Q: The target is the DUF1653 domain-containing protein from Microbacterium.
Target sequence: MGLPSGAQGGSHRRREDNMDRVIDPRFESRQVTDDEWLIVDHRYGPNDLRGTVACVYRVEDGVVDVVWLRDLPLAGCYQTVFDVLEDIRRFYVHEEHKHLHAV
Starting nanobody, numbered sequentially along the chain: QVQLVETGGGLVQAGGSLRLSCAASGNTFGIAVTGWFRQAPGKQRELVAAIILSRYTEYADSVKGRFTISRDNTKGSVYLQMNSLKPEDTAVYYCAAAIANRRNGTFAYWGRGTQVTVSS

Modelled complex:
């Protein structure tokens, strides 16, 4: 359900009838330079340390490294920044189910 | 390799101020994040402030509005201005750096720490 960052062009934000979309994603990749991204958590306000999950760096084509500011048991490198973002999203869905279902 | 040295710690009364400095030497251009951690006796080390990509500043909620992290881009030194200090800020403060190409680790380089003691 994630839209690409900067998805625009003659913006056609007409109502998608009968769509039950969630449009405020919690986690976003924000590109800072050609080779650098921040992963932000919109649950937190500006300048809050908890709001920056990670920095992501392109090392070469198809390889990005992650510097984690949030202590997550996730990988240190991926193929793309999208993979980092998706792994974060997947982690939090899984953690939420564990807390609710106390296996 | 990167070496980090903290200075500026000491004893101060509640309500007072201190400024910590972190001097970095060695190959510092790969540093993605410089952070200030603190550890009080018997507690886990916690990140209290970070400067990210030499431009974005972030803070733990407990210090927001009181602490300011900054960087002198000419010297490469990172500072932590601590105002309105409280006894609960008492801890050893560590400067730490994270480099983009580190495997499995976020902060690979650590200073020796500097003691900050805030008395009533």
């Amino acid at each position: 359900m994630g839209l690409p960052s900067g998805a625009q062009g003659g913006s056609h934000r007409r109502r998608e009838d009968n769509m039950d979309r969630v449009i405020d994603p919690r986690f976003e990749s924000r590109q800072v330079t050609d080779d650098e991204w921040l992963i932000v958590d919109h649950r937190y306000g500006p300048n809050d340390l908890r709001g920056t999950v990670a920095c992501v760096y392109r090392v070469e084509d198809g390889v990005v490294d992650v510097v984690w500011l949030r202590d997550l048991p996730l990988a240190g490198c991926y193929q793309t920044v999208f993979d980092v973002l998706e792994d974060i999203r997947r982690f939090y869905v899984h953690e939420e189910h564990k807390h609710l279902h106390a296996v | 390799q990167v070496q980090l040295v903290e200075t500026g710690g000491g004893l101060v009364q509640a309500g007072g101020s201190l400024r910590l400095s972190c001097a970095a030497s060695g190959n510092t251009f790969g540093i993605a994040v410089t952070g200030w951690f603190r550890q009080a006796p018997g507690k886990q080390r916690e990140l209290v402030a970070a400067i990210i990509l030499s431009r974005y500043t972030e803070y733990a909620d407990s210090v927001k509005g009181r602490f300011t992290i900054s960087r002198d881009n000419t010297k490469g030194s990172v500072y932590l201005q601590m105002n309105s200090l409280k006894p609960e800020d008492t801890a050893v403060y560590y400067c730490a750096a994270a480099i983009a190409n580190r495997r499995n680790g976020t902060f690979a380089y650590w200073g020796r720490g500097t003691q900050v003691t805030v008395s009533s």
Everything said here about structure and binding is computed; none of it comes from a laboratory measurement. The first mutant carries Y56D in CDR2 + R102N in CDR3. How does it compare with the starting design?

A: It is predicted to destabilize the complex, so the starting design stays the current lead. Neither the lead nor the mutant has a pose clear enough to trust, so there are no contacts to compare at either position. Y56D swaps a large aromatic side chain for a small acid, and R102N removes a positive charge, but which of the two does the harm can't be told.

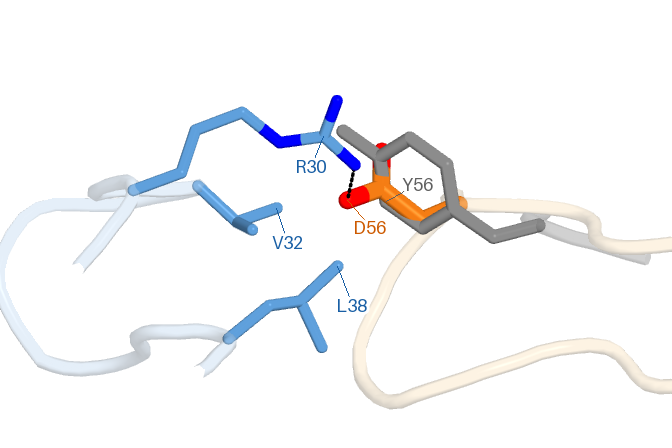
Y56D, with the old side chain in gray, the new one in orange and target residues R30, V32 and L38 in blue. In every panel, a dashed line is a polar contact in that particular model; only those that persist from model to model count as bonds in the text.

Q: Position 56 again, with a different residue: Y56I + G105S, the second mutation being in CDR3. What happens?

A: Computed binding goes up, and this mutant becomes the current lead. A usable pose now appears, with I56 packed against V32 and L38 of the target. S105 makes no lasting contact with the target. A greasy, uncharged side chain plausibly suits that greasy pair, though the two mutations arrive together and the gain can't be assigned to either.

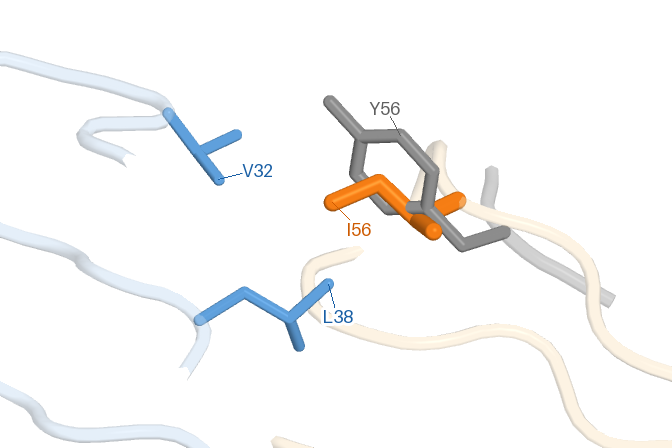
Y56I beside target residues V32 and L38.

Q: On that lead, the next mutant has V33P in CDR1 + L53I in CDR2. What do these do?

A: Together they are expected to hurt binding badly, and the lead stays. In the lead, V33 lightly touches the target's C55, V67 and L69, while L53 packs against V32, E36 and C55. In the mutant neither position has a trustworthy pose. Proline restricts the backbone, which may disturb CDR1, but L53I changes a contact residue too, so the blame can't be divided.

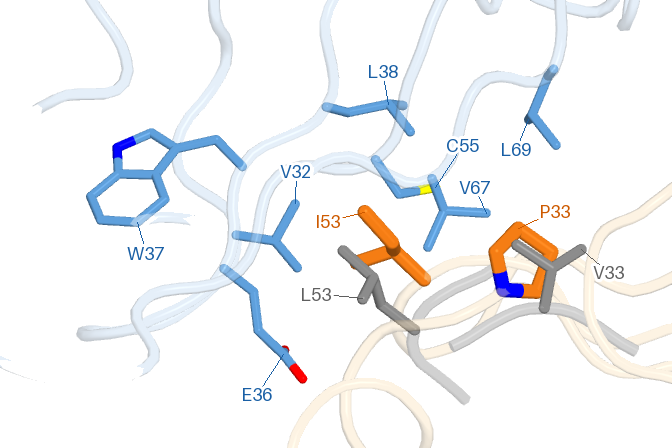
V33P and L53I, with target residues V32, E36, W37, L38, C55, V67 and L69.

Q: What about a gentler change at 33, V33I, together with N104M in CDR3?

A: Predicted binding is far weaker, and the lead is unchanged. Before the change, V33 has its light contacts with C55, V67 and L69, and N104 grazes the target's L74. Afterwards neither contact can be placed with confidence. Isoleucine is only slightly larger than valine and just as greasy, so the size of the drop is not obvious from the contacts, and N104M may share in it.

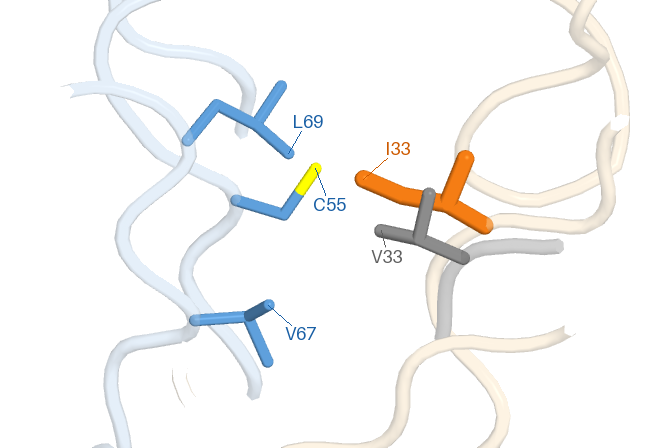
V33I near target residues C55, V67 and L69.

Q: Now two CDR3 mutations, I99E + T106A. How does this mutant fare?

A: The pair is predicted to diminish binding severely, so the lead is kept. I99 lightly touches V67 of the target and T106 packs against W68; both contacts lack a reliable pose in the mutant. A likely factor is that I99E puts a charge where a greasy side chain faces valine. T106A also trims a side chain that rests on W68, and nothing here separates the two effects.

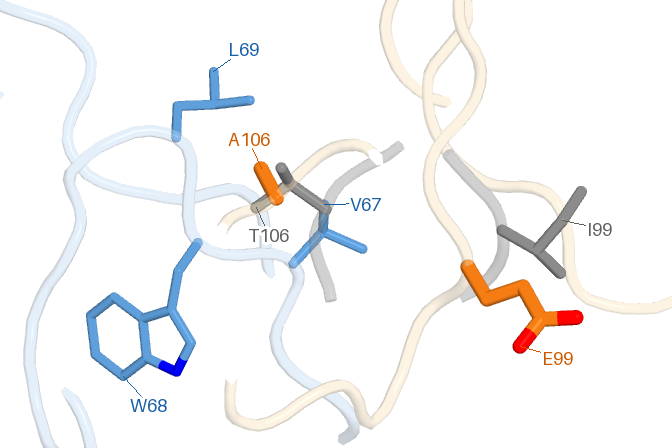
I99E and T106A, with target residues V67, W68 and L69.

Q: The next mutant changes two CDR2 positions, I52T + E58L. What is the result?

A: It is predicted to stabilize the complex, and it takes over as the current lead. The binder's I52 packs against T52, C55 and L69 of the target; its replacement, T52, instead hydrogen-bonds to the target's E36. E58 packs on N47 and L49 and hydrogen-bonds to T52 and to the backbone of D48. L58 gives up those hydrogen bonds but packs on N47, L49 and T52.

Neighbors shift as well. A32 and L53 now pack on Y57, S54 hydrogen-bonds to E36, L53 leaves E36 and C55, and the backbone hydrogen bond from T57 to N47 is lost. One plausible reason for the gain is that E58L removes a negative charge from beside D48, but I52T comes with it and may matter as much.

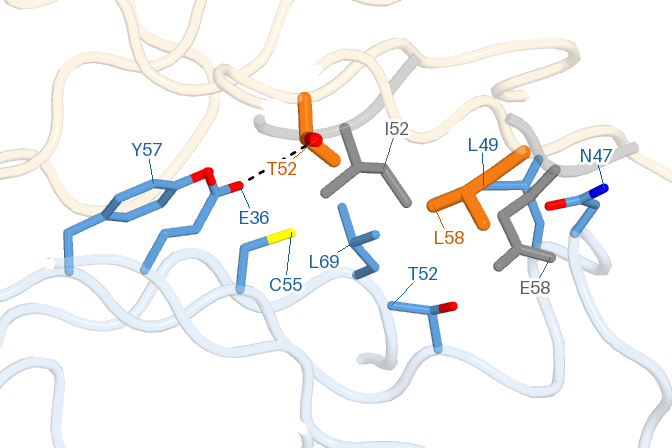
I52T and E58L, with target residues E36, N47, L49, T52, C55, Y57 and L69.

Q: Binder position 52 is now threonine. What does T52H do by itself?

A: Computed binding goes down sharply, and the lead holds. T52 hydrogen-bonds to E36 of the target, whereas H52 has no dependable pose. Histidine can also hydrogen-bond, so its larger ring may simply be too bulky for this spot.

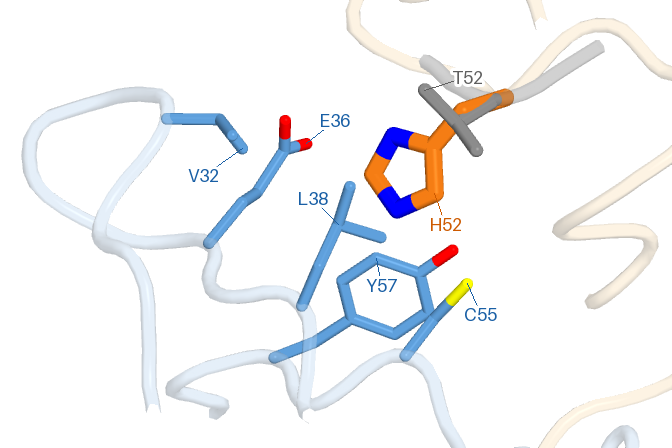
T52H, with target residues V32, E36, L38, C55 and Y57.

Q: And T52K, which brings a positive charge near E36, combined with S54G, also in CDR2?

A: This mutant is expected to bind far less well, and the lead remains. T52 has its hydrogen bond to E36, and S54 reaches the same glutamate through both its backbone and its side chain. Neither mutated position keeps a trustworthy pose. Opposite charge alone evidently doesn't rescue the design in the prediction; lysine's length may be a problem, although S54G could contribute.

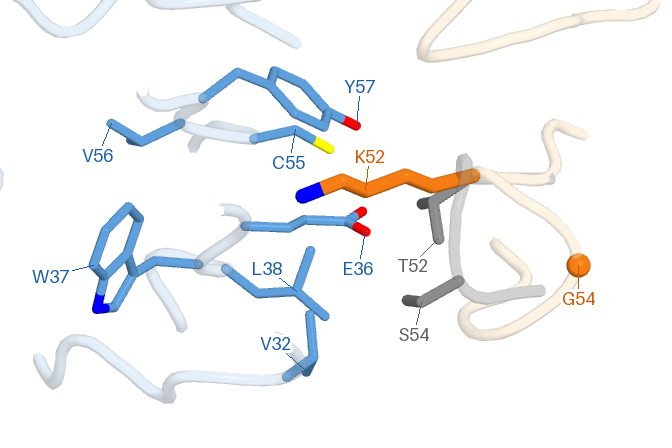
T52K and S54G laid onto the earlier design's pose, with target residues V32, E36, W37, L38, C55, V56 and Y57.

Q: Back in CDR3, what do A98P + R102S change?

A: Almost nothing overall: predicted binding is about the same, and the lead is kept. A98 packs on the target's V67, and P98 does too. R102 changes more. It forms a salt bridge with E60, packs on V63 and makes a backbone hydrogen bond to D65, while S102 only grazes W68 and G76. L53 also loses its packing on Y57. The arginine's contacts may therefore be worth little on balance, unless A98P offsets their loss.

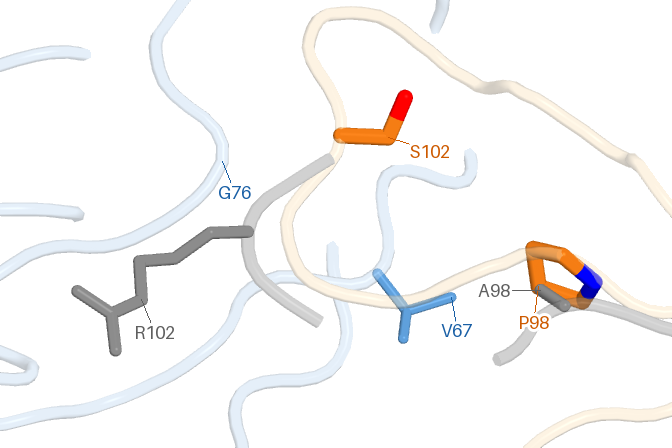
A98P and R102S, with the old binder laid onto the new pose and target residues V67 and G76.

Q: Position 33 in CDR1 once more, this time V33Y alone. What is its effect?

A: It is predicted to destabilize the complex strongly, so the lead stands. V33 now packs on C55, Y57 and V67 of the target, and Y33 has no reliable pose. Tyrosine is much larger than valine, and the space here may not admit it.

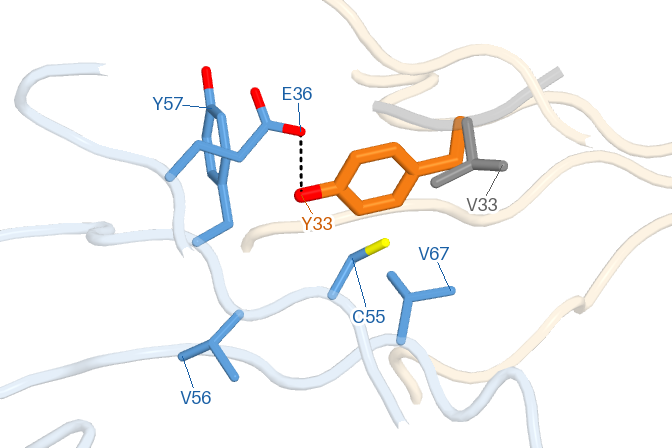
V33Y, with target residues E36, C55, V56, Y57 and V67.

Q: Two CDR2 positions next: T52N + Y59K. Does the complex tolerate them?

A: Not in the prediction, where binding is far weaker and the lead survives. T52 hydrogen-bonds to E36, and Y59 pairs backbone to backbone with L49 of the target. Neither contact can be placed confidently in the mutant. Asparagine is polar too, so polarity at 52 is apparently not sufficient, but Y59K may carry part of the loss.

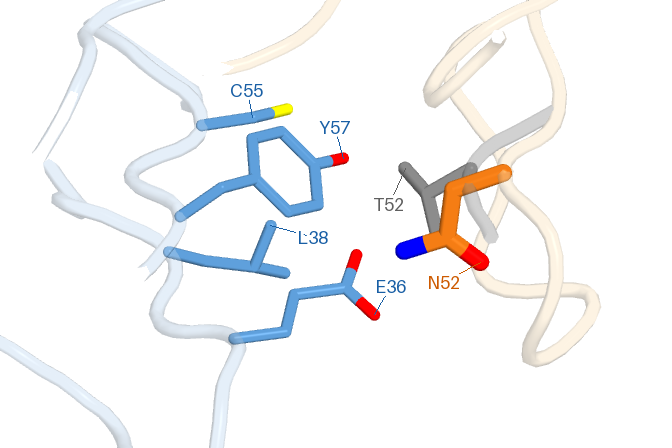
T52N laid onto the earlier design's pose, with target residues E36, L38, C55 and Y57.

Q: What if position 59 changes on its own, as Y59L?

A: Predicted binding barely moves, and the lead is retained. Y59 holds L49 through a backbone-to-backbone hydrogen bond; L59 keeps that link and adds one with N47. Since the contact belongs to the backbone, the side chain may have some freedom, and the aromatic ring seems dispensable.

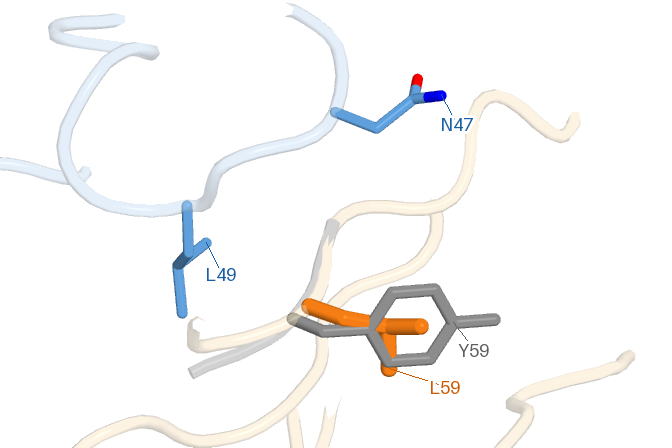
Y59L beside target residues N47 and L49.

Q: Next, T52I + L53G, neighbors in CDR2. Where does that leave the design?

A: With weaker predicted binding, and the lead in place. I52 packs on C55 instead of hydrogen-bonding to E36. L53 packs on Y57, but G53 has no lasting contact with the target, and S54 loses its side-chain hydrogen bond to E36. Glycine has no side chain to pack, which probably costs something, while the return to isoleucine gives up a polar contact; their shares remain unknown.

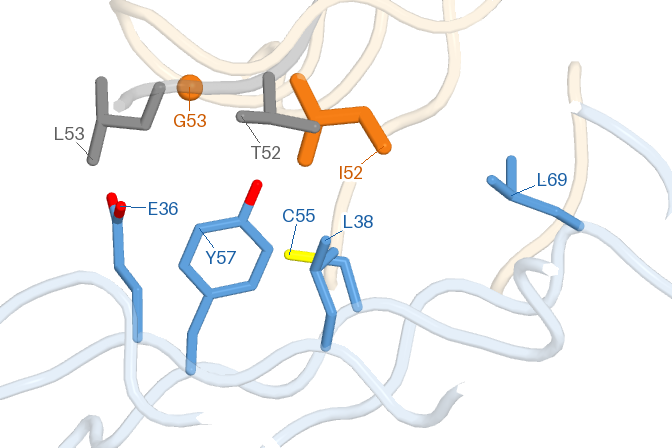
T52I and L53G, with target residues E36, L38, C55, Y57 and L69.

Q: Position 58 holds leucine now. How does L58W do?

A: It is predicted to diminish binding severely, and the lead keeps its place. L58 packs on the target's N47, L49 and T52, but W58 has no clear pose. Tryptophan is also greasy, so bulk is the likelier difficulty.

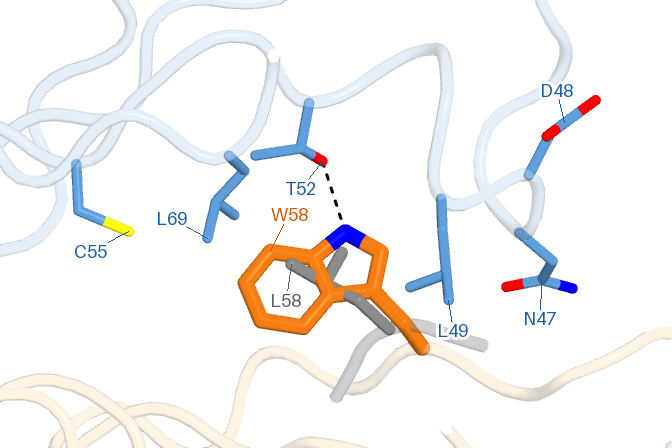
L58W, with target residues N47, D48, L49, T52, C55 and L69.

Q: And V33F, an aromatic residue at 33 without tyrosine's hydroxyl?

A: Computed binding again falls by a large margin, so the lead is unchanged. Here the contacts can be followed: V33 packs on C55, Y57 and V67, while F33 packs on V67 and L69. Elsewhere, F107 in CDR3 loses its packing on L69. The larger ring may be crowding its surroundings.

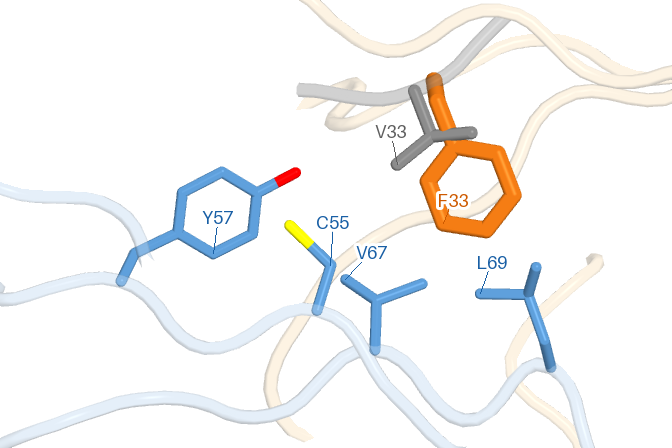
V33F, with target residues C55, Y57, V67 and L69.

Q: What does N101S do in CDR3?

A: It makes no real difference to predicted binding, and the lead stays. N101 makes a backbone hydrogen bond to D65 of the target, and S101 makes the same one. A contact through the backbone can plausibly outlast a change of side chain.

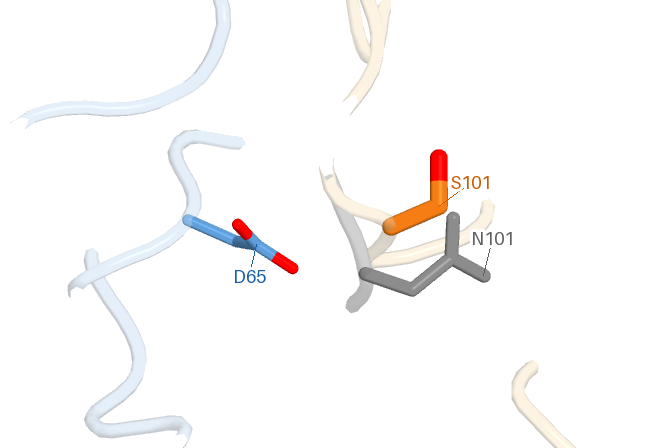
N101S beside target residue D65.

Q: Now T57P in CDR2, between I56 and L58. What is the outcome?

A: It is predicted to boost binding by a large margin, and it becomes the current lead. T57 merely brushes N47 of the target, whereas P57 makes a backbone hydrogen bond to it. Beyond the mutation, L53 gains a backbone hydrogen bond to E36, and D61 in the framework packs on R50. Proline's stiffness may help hold this stretch in a favorable shape.

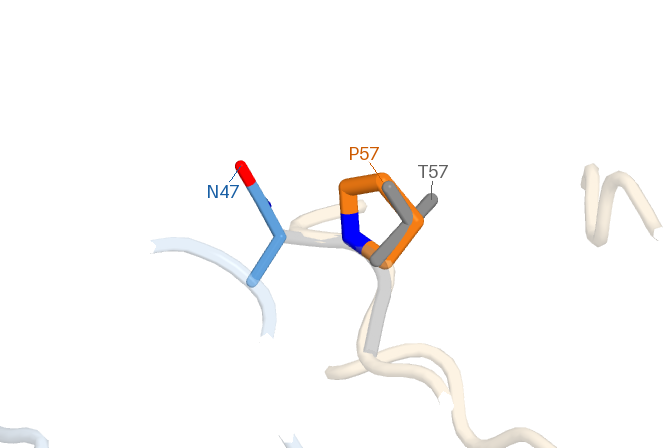
T57P beside target residue N47.

Q: On that lead, what do F29S in CDR1 + S54G in CDR2 do?

A: Predicted binding is stronger, and this mutant is the new lead. Neither F29 nor S29 has a lasting contact with the target. S54 bonds to E36 through backbone and side chain; G54 keeps only the backbone link. T106 gains packing on V67 and W68, while R102 loses C77 and S105 loses a backbone pairing with W68. These mixed changes don't clearly explain the gain, and the two mutations can't be told apart.

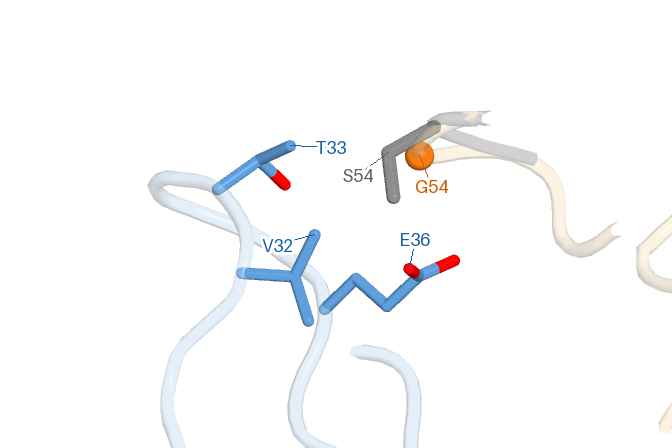
S54G, with target residues V32, T33 and E36.

Q: Which design is best overall, then?

A: This last mutant. It is predicted to bind far better than the starting design, and it combines Y56I, G105S, I52T, E58L, T57P, F29S and S54G.
Best design: QVQLVETGGGLVQAGGSLRLSCAASGNTSGIAVTGWFRQAPGKQRELVAAITLGRIPLYADSVKGRFTISRDNTKGSVYLQMNSLKPEDTAVYYCAAAIANRRNSTFAYWGRGTQVTVSS

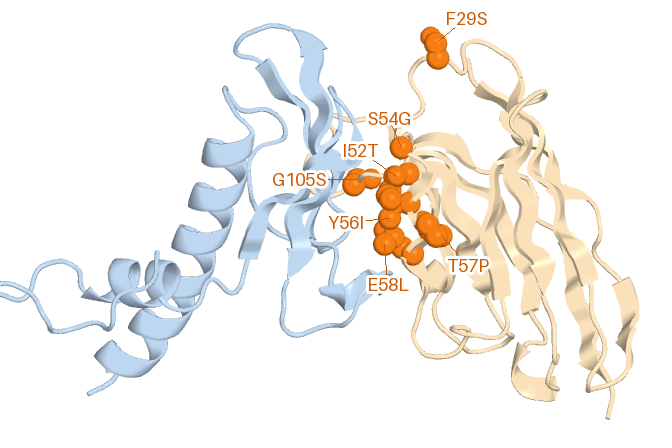
The whole complex, with the target in pale blue, the binder in pale orange and the side chains that differ from the start as orange spheres.

Q: What does this target want from a binder?

A: The predictions favor a close-fitting CDR2 along the target's V32, E36, N47 and L49. Position 52 does best with a small polar threonine that hydrogen-bonds to E36. Histidine alone fails there, and lysine, asparagine and isoleucine all appear in losing pairs. Position 56 favors greasy isoleucine against V32 and L38, though its support comes from a paired mutation. Leucine suits 58, packing on N47, L49 and T52, while tryptophan is to be avoided. Proline at 57 has the clearest support, because it was tried alone. At 59 the backbone contact seems to matter more than the ring.

In CDR1, valine at 33 is best left alone: tyrosine and phenylalanine each fail by themselves, and isoleucine and proline fail in pairs. L53 packs on Y57, and both mutants that replace it lose, again in pairs.

CDR3 offers T106 against V67 and W68, and R103 against P73 and L74, although R103 is never varied. Position 101 accepts serine as readily as asparagine. An acid at 99, facing V67, looks unwise, with the caveat that it was tried only alongside T106A. Overall, the predictions favor modest side chains that fit closely over large aromatic ones at 33 and 58, and backbone hydrogen bonds to E36 and N47.